The target is a DUF1488 domain-containing protein from Parashewanella.

Target sequence: MNQSVIFTDSLEFNTKQNTIKFTAQSMGVDIPCYISTKQLSALLNEKVEPEKAMEVAESFRFDIEEHFEEKIDAEEFDENGAVFY

Starting binder, a 94-residue minibinder: SRIEELARQVVEAENDPERREALIQLFDELLERLREAKANYQAPSASPEDKERYKAIIASLNKILAELQRFINQGASQEAYEELYEAVRAFLAQ

Here is the predicted structure of the unmutated complex.
Amino acid sequence: MNQSVIFTDSLEFNTKQNTIKFTAQSMGVDIPCYISTKQLSALLNEKVEPEKAMEVAESFRFDIEEHFEEKIDAEEFDENGAVFY
Amino acid sequence: SRIEELARQVVEAENDPERREALIQLFDELLERLREAKANYQAPSASPEDKERYKAIIASLNKILAELQRFINQGASQEAYEELYEAVRAFLAQ
């Protein structure tokens, strides 16, 4: 229950890093989760241009969130507490 | 409905243990609704129109669940509990 991972509705594109940020919440604390456009291209099996990244991330949203949840459950955080796809 | 009754109990609780119990039970009930909505969204038989409806339901539930989880772990004001109750009622009215 209070250990459940909840993803909020917002997705944010970072143009400098070409990543989409998902925000997870675990135990009431936000955890930033990142997937790159290169990783989105692999999911779609075609090149994802930056201007389409948000659309592609939305279409795979629940699959991406499930992957992030698995990493959070496995405690696969970087040194800053973030999770990468 | 059970979900509306639990949301009312959060507002009307006489003490912190009663409120916490109601919050946890409400969270568990809505979490089950979220799991069902996700399963329905992913069902092979779901039409495009059904998928859009379930996506909206999932978004609403995630918003409420995130607030509940914060309240359970950090507490909240009476005002915040009342706003939660209204959000739950709005969700159920859809």

Every structure and outcome here is a computed prediction, unverified by experiment.

We begin with A66S, in the binder's third helix, where Ala66 lightly brushes the target's Ile6, Thr8 and Gln25. Introduced into the starting design, our first baseline, it produces a large predicted loss in binding. The model cannot place the mutant reliably, perhaps because a hydroxyl is unwelcome beside Ile6.

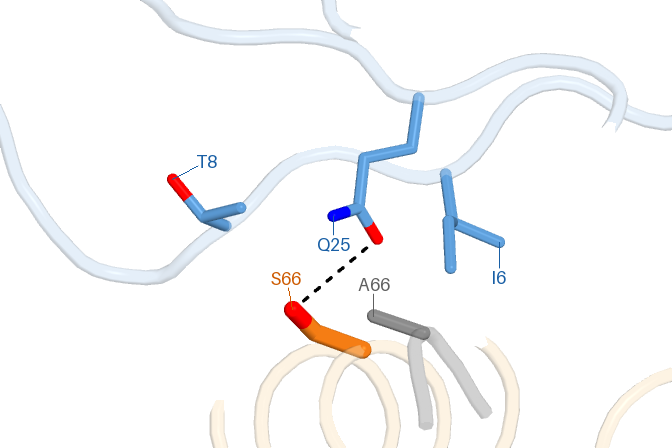
A66S beside the target's Ile6, Thr8 and Gln25, with the old side chain gray, the new one orange and target residues blue. Throughout, dashed lines are the polar contacts of just the one model drawn; the description keeps to bonds found in a majority of the models.

A turn earlier, N62A replaces an asparagine that rests on the target's Ile6 and Phe7 and hydrogen-bonds to the Phe7 backbone. The mutant is predicted to bind better and becomes the baseline. Alanine only grazes this loop, while the binder's Gln69 gains contacts with target Ser26 and the Met27 backbone. A smaller residue may let the helix settle closer.

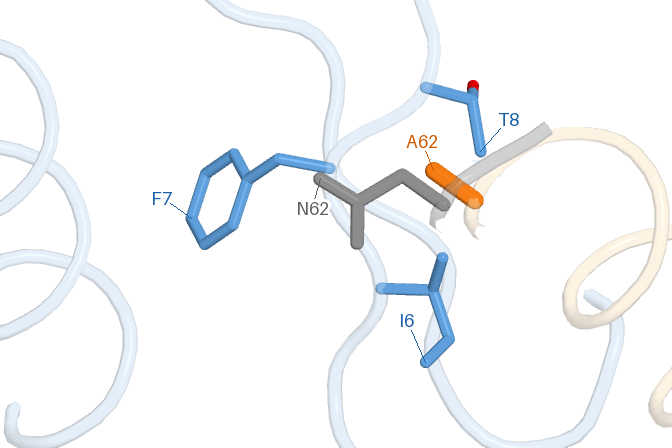
N62A with the target's Ile6, Phe7 and Thr8.

Next come F27Y, K55M and A62D together. The binder's Phe27, in helix two, lies against the target's Met1, Asn2 and Ser4, Lys55 forms a salt bridge with target Glu58, and Ala62 skims the Ile6 loop. What they produce is much weaker predicted binding, with no dependable arrangement of the complex. Removing a positive charge and adding a negative one may suit this acidic target poorly, but the edits cannot be separated.

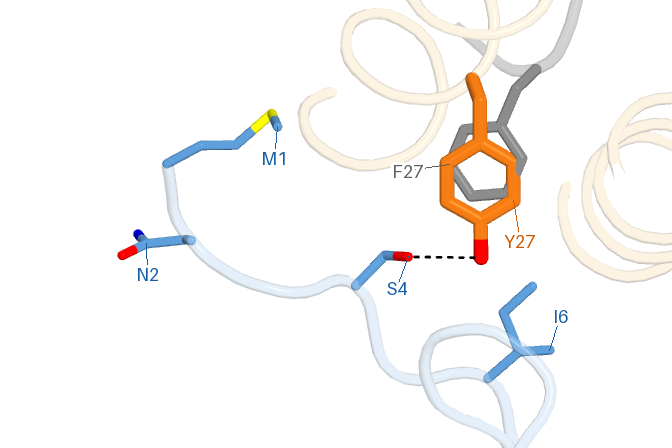
F27Y with the target's Met1, Asn2, Ser4 and Ile6.

L65W enlarges the binder leucine that sits against the target's Ile6. Its computed effect on binding is strongly detrimental. No convincing docked position emerges, and the indole is probably too bulky for the space leucine fills.

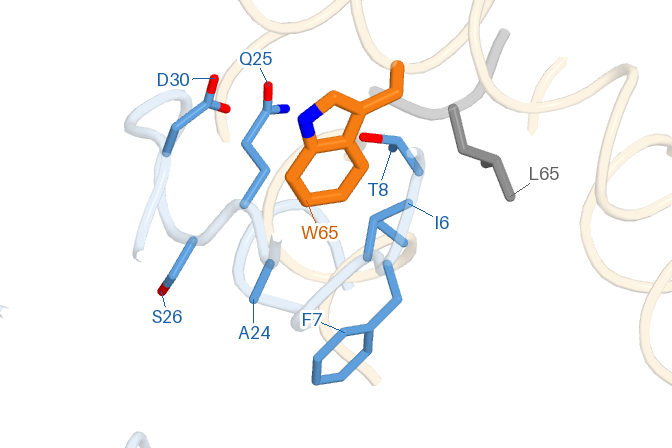
L65W laid onto the baseline's pose, near target residues including Ile6, Phe7, Thr8 and Gln25.

K55H changes the binder lysine paired with the target's Glu58. With it in place, the binder is expected to bind worse. Histidine makes only glancing contact with target Asp9, Glu58 and Arg61. Shorter and mostly uncharged, it seems a poor substitute in the salt bridge.

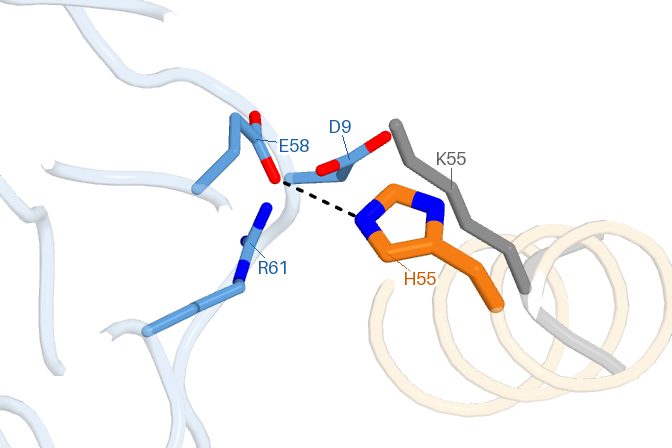
K55H with the target's Asp9, Glu58 and Arg61.

Now I58M, where the binder's isoleucine leans on Phe62 in a target helix. This mutant's modelled grip is looser than before. Methionine still reaches Phe62, but the binder's Gln69 and Arg70 lose hydrogen bonds to target Gln25, so the longer side chain may nudge the helix out of place.

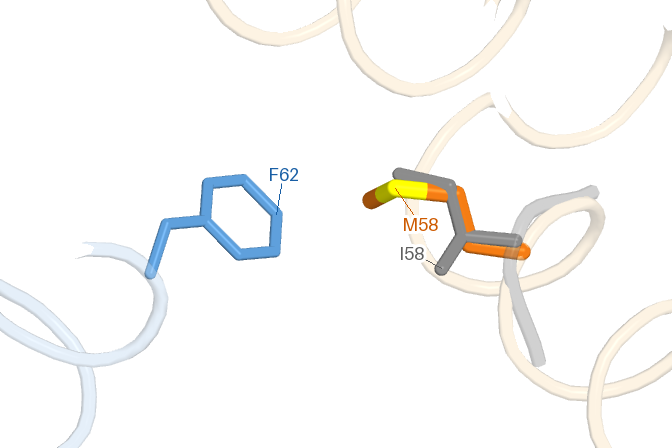
I58M with the target's Phe62.

K38E reverses a charge in the binder's second helix, at a lysine that also lies against target Phe62. Introduced into the baseline, it produces a large predicted loss, and the model finds no trustworthy placement. The target's Glu65 is close by and would likely repel a glutamate.

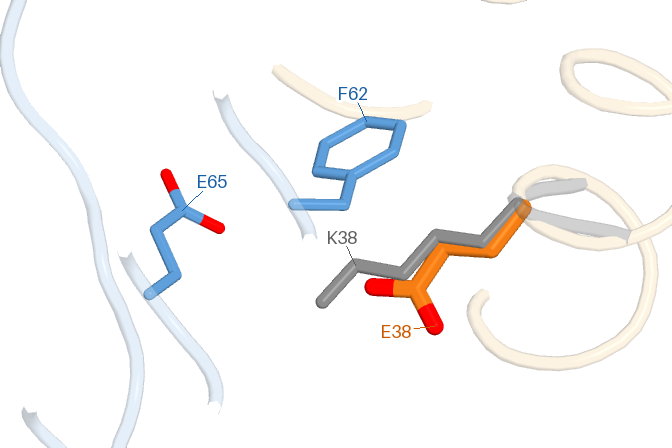
K38E laid onto the baseline's pose, with the target's Phe62 and Glu65.

A66G strips the methyl group from binder Ala66, which now touches target Thr8 and hydrogen-bonds through its backbone to target Gln25. Against the baseline, the prediction is far worse, and the binder's position is left uncertain. Glycine gives up a nonpolar contact and tends to destabilize helices, and either could matter.

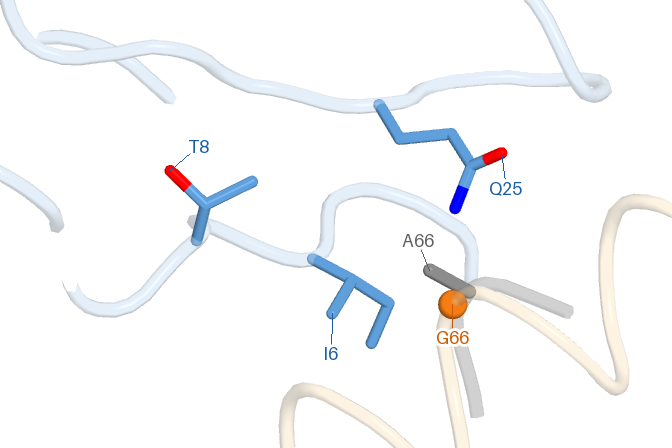
A66G with the target's Ile6, Thr8 and Gln25.

F27M swaps out the binder's aromatic ring against target Met1, Asn2 and Ser4. What it produces is weaker predicted binding. Methionine keeps just a faint touch on Ser4, suggesting that the target's N-terminal stretch prefers a broad, flat nonpolar surface.

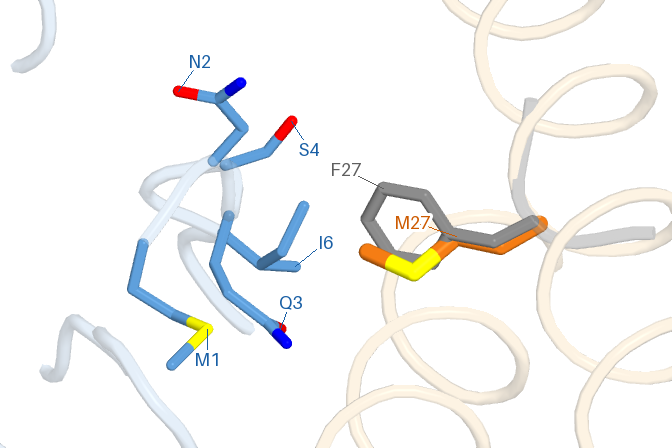
F27M with the target's Met1, Asn2, Gln3, Ser4 and Ile6.

I58A trims the binder isoleucine resting on target Phe62. The computed effect is favorable, and this becomes the baseline, alongside N62A. Alanine hardly meets Phe62, but the binder's Lys38 gains a salt bridge to target Glu65, and its Phe27 reaches target Ile6. Taken with the methionine result, this suggests that less bulk here lets neighboring residues fit better.

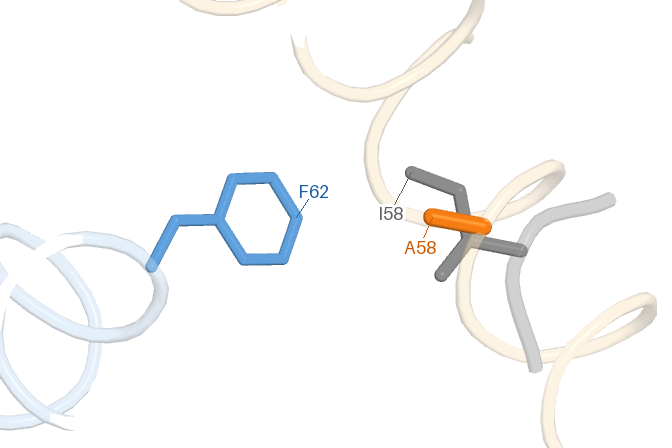
I58A with the target's Phe62.

A66L enlarges the binder alanine that contacts target Thr8 and Gln25. With it in place, the binder is expected to bind worse. Leucine covers Ile6, Thr8 and Gln25, but the binder's Gln69 loses its hydrogen bond to Gln25 and its contacts with target Ser26 and Met27. In this setting, the extra packing apparently does not repay that loss.

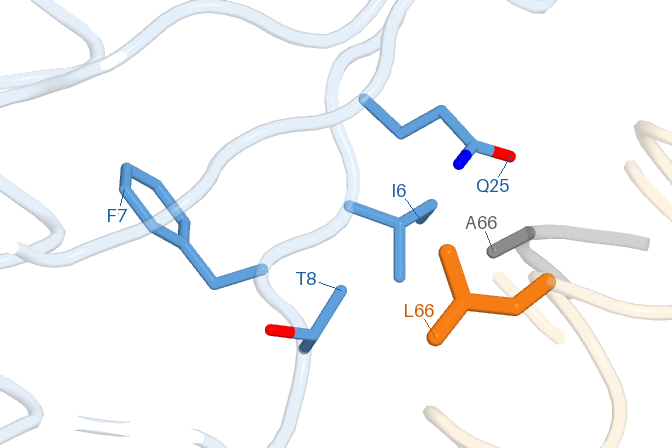
A66L with the target's Ile6, Phe7, Thr8 and Gln25.

Here is F27Y alone, adding a hydroxyl to the binder ring that now lies on target Met1, Ser4 and Ile6. The modelled grip is looser than before. Tyrosine leaves Met1 and only skirts the following residues, perhaps shifting to accommodate its polar tip.

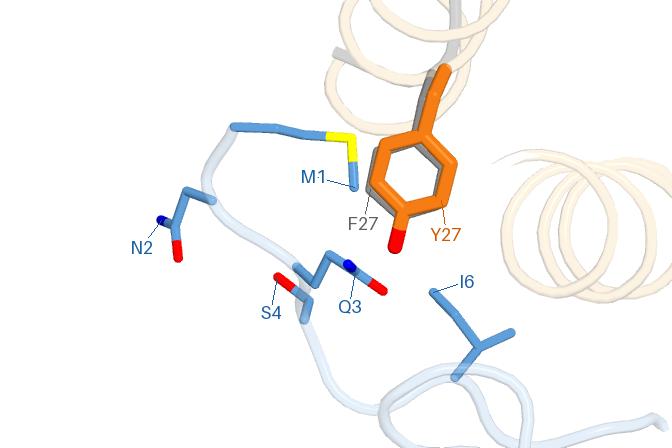
F27Y with the target's Met1, Asn2, Gln3, Ser4 and Ile6.

Q69A removes a binder glutamine that hydrogen-bonds to target Gln25 and to the backbone of Ser4, Met27 and Gly28. Introduced into the baseline, it produces a large predicted loss. Alanine scarcely reaches Gln25, the binder shifts, and its Ala66 and Arg70 also lose their bonds to Gln25. The glutamine appears to anchor this end of the helix.

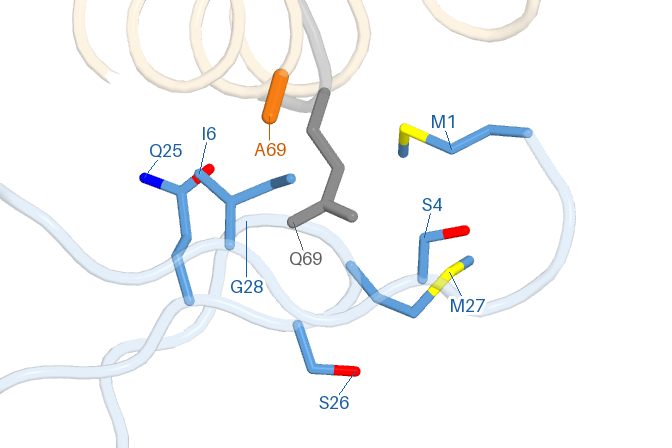
Q69A with target residues including Ser4, Gln25, Ser26, Met27 and Gly28.

The next mutant combines I57Q, L68I and N73L. The binder's Ile57 and Leu68 have no lasting contact with the target, while Asn73 hydrogen-bonds to target Asn2 and touches Met27. Against the baseline, the prediction is far worse. Leu73 lies against target Met1 and Met27, and the binder's Gln69 and Gln74 lose contacts with target Gly28. The lost hydrogen bonds or altered packing within the binder could be responsible.

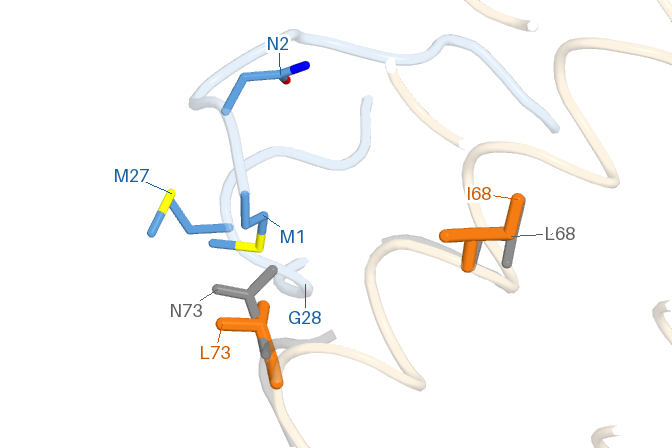
N73L and L68I with the target's Met1, Asn2, Met27 and Gly28.

Now take E49A, A66L and I72W. The binder's Glu49 makes no regular target contact, Ala66 meets target Thr8 and Gln25, and Ile72 just brushes target Met1 and Asn2. What they produce is tighter predicted binding, and all three join the baseline. Trp72 settles against Met1 and Asn2, Leu66 covers Ile6, Thr8 and Gln25, and the binder's Gln69 trades its bond to Gln25 for one to the Met1 backbone. Since A66L alone was unfavorable, its company matters. Tryptophan may secure the target's N-terminus, and removing Glu49 may ease charge repulsion, but neither is tested alone.

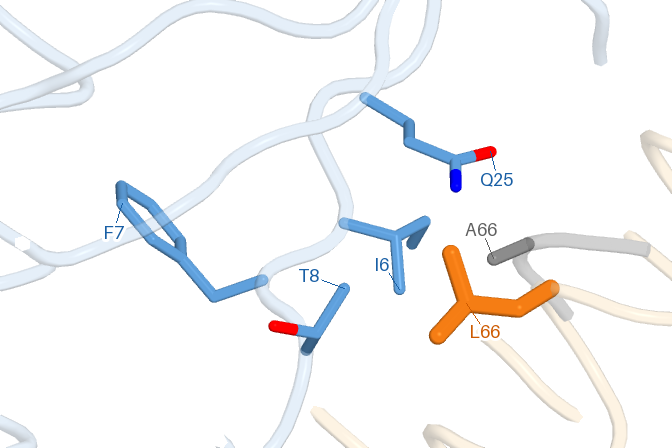
A66L with the target's Ile6, Phe7, Thr8 and Gln25.

We try F27Y on this new baseline, where binder Phe27 still contacts target Met1, Ser4 and Ile6. The computed effect is strongly detrimental. Tyrosine keeps Met1 and Ser4 but loses Ile6, and the binder's Trp72 and Asn73 let go of target Asn2. Again, the hydroxyl seems to disturb the fit against the N-terminus.

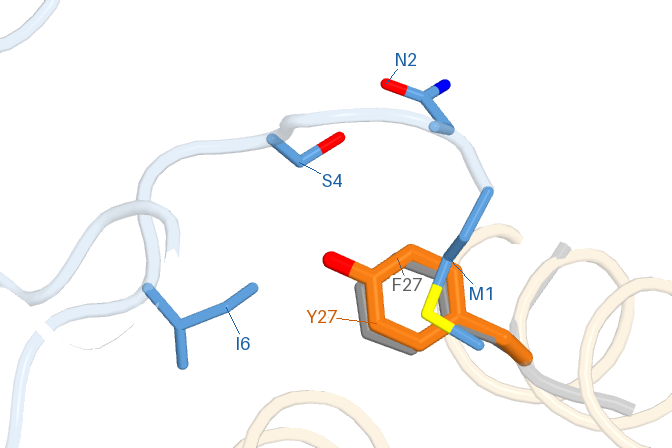
F27Y with the target's Met1, Asn2, Ser4 and Ile6.

Y41F, I57Q and N73L come next. The binder's Tyr41 rests on target Phe62, Ile57 has no stable target contact, and Asn73 hydrogen-bonds to target Asn2. With these in place, the binder is expected to bind about the same, and the baseline stays. Phe41 keeps the Phe62 contact, suggesting the hydroxyl is dispensable, and Leu73 finds target Met27. This casts suspicion on L68I in the earlier mutant with I57Q and N73L, although the baseline has since changed.

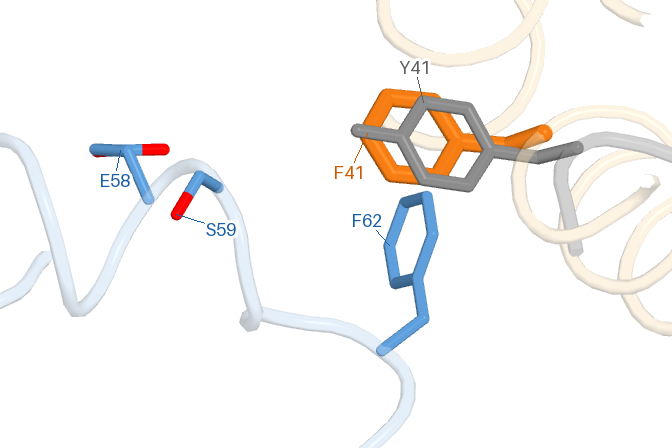
Y41F with the target's Glu58, Ser59 and Phe62.

Consider K38E, L66Y and Q69D together. The binder's Lys38 contacts target Phe62 and Glu65, Leu66 covers target Ile6, Thr8 and Gln25, and Gln69 bonds to the backbone of target Met1 and Ser4. The modelled grip is far looser than before, with no credible docking. K38E was already damaging alone, so we learn little about its companions.

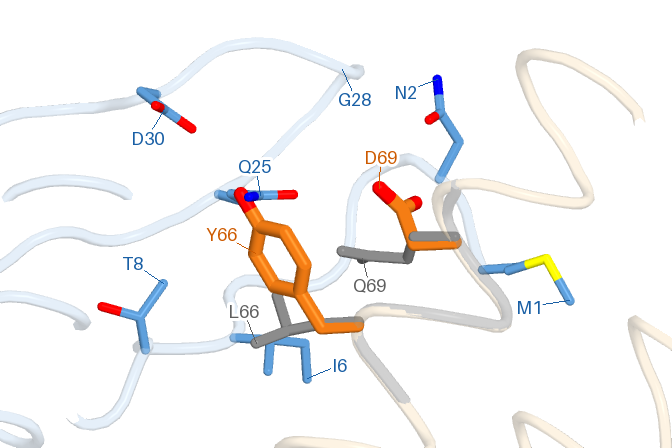
L66Y and Q69D laid onto the baseline's pose, near target residues including Met1, Ile6, Thr8 and Gln25.

K38F puts an aromatic ring in place of the binder lysine that lies on target Phe62 and pairs with Glu65. Introduced into the baseline, it produces a large predicted loss, and the complex cannot be modelled with confidence. Phenylalanine and glutamate both lack the positive charge that this acidic patch seems to need.

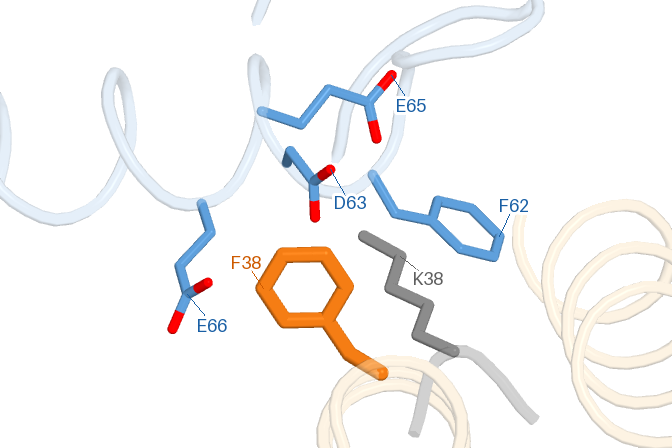
K38F with the target's Phe62, Asp63, Glu65 and Glu66.

The best design overall carries E49A, I58A, N62A, A66L and I72W. It is predicted to bind far better than the starting design, with a confidently modelled interface.

Final sequence: SRIEELARQVVEAENDPERREALIQLFDELLERLREAKANYQAPSASPADKERYKAIAASLAKILLELQRFWNQGASQEAYEELYEAVRAFLAQ

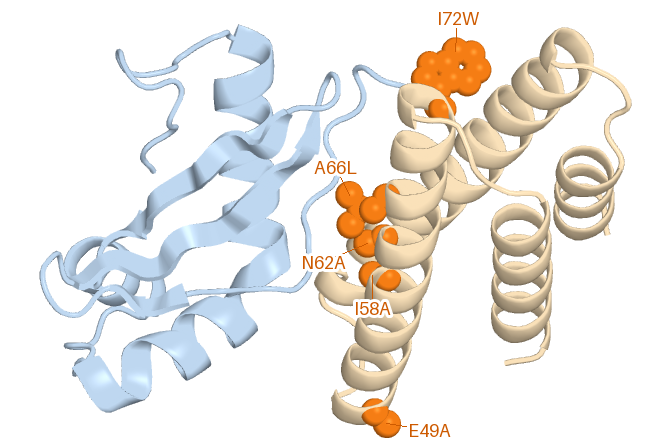
The final complex, with the target pale blue, the binder pale orange and side chains that differ from the start as orange spheres.

So what does this target want? Along its N-terminal stretch, from Met1 to Thr8, the predictions favor nonpolar cover from the binder's Phe27 and Leu65, with Leu66 and Trp72 supported only as part of their combination with Ala49. They also favor glutamine at binder position 69, hydrogen-bonding to the target's backbone.

Around the target's Phe62, they favor keeping an aromatic ring at binder position 41, flanked by lysines at 38 and 55 that pair with target Glu65 and Glu58. At binder positions 58 and 62, they favor small alanines, even at the cost of direct contacts.

The predictions argue against tyrosine or methionine at binder position 27, methionine at 58, tryptophan at 65, serine or glycine at 66, and giving up Gln69 or either lysine.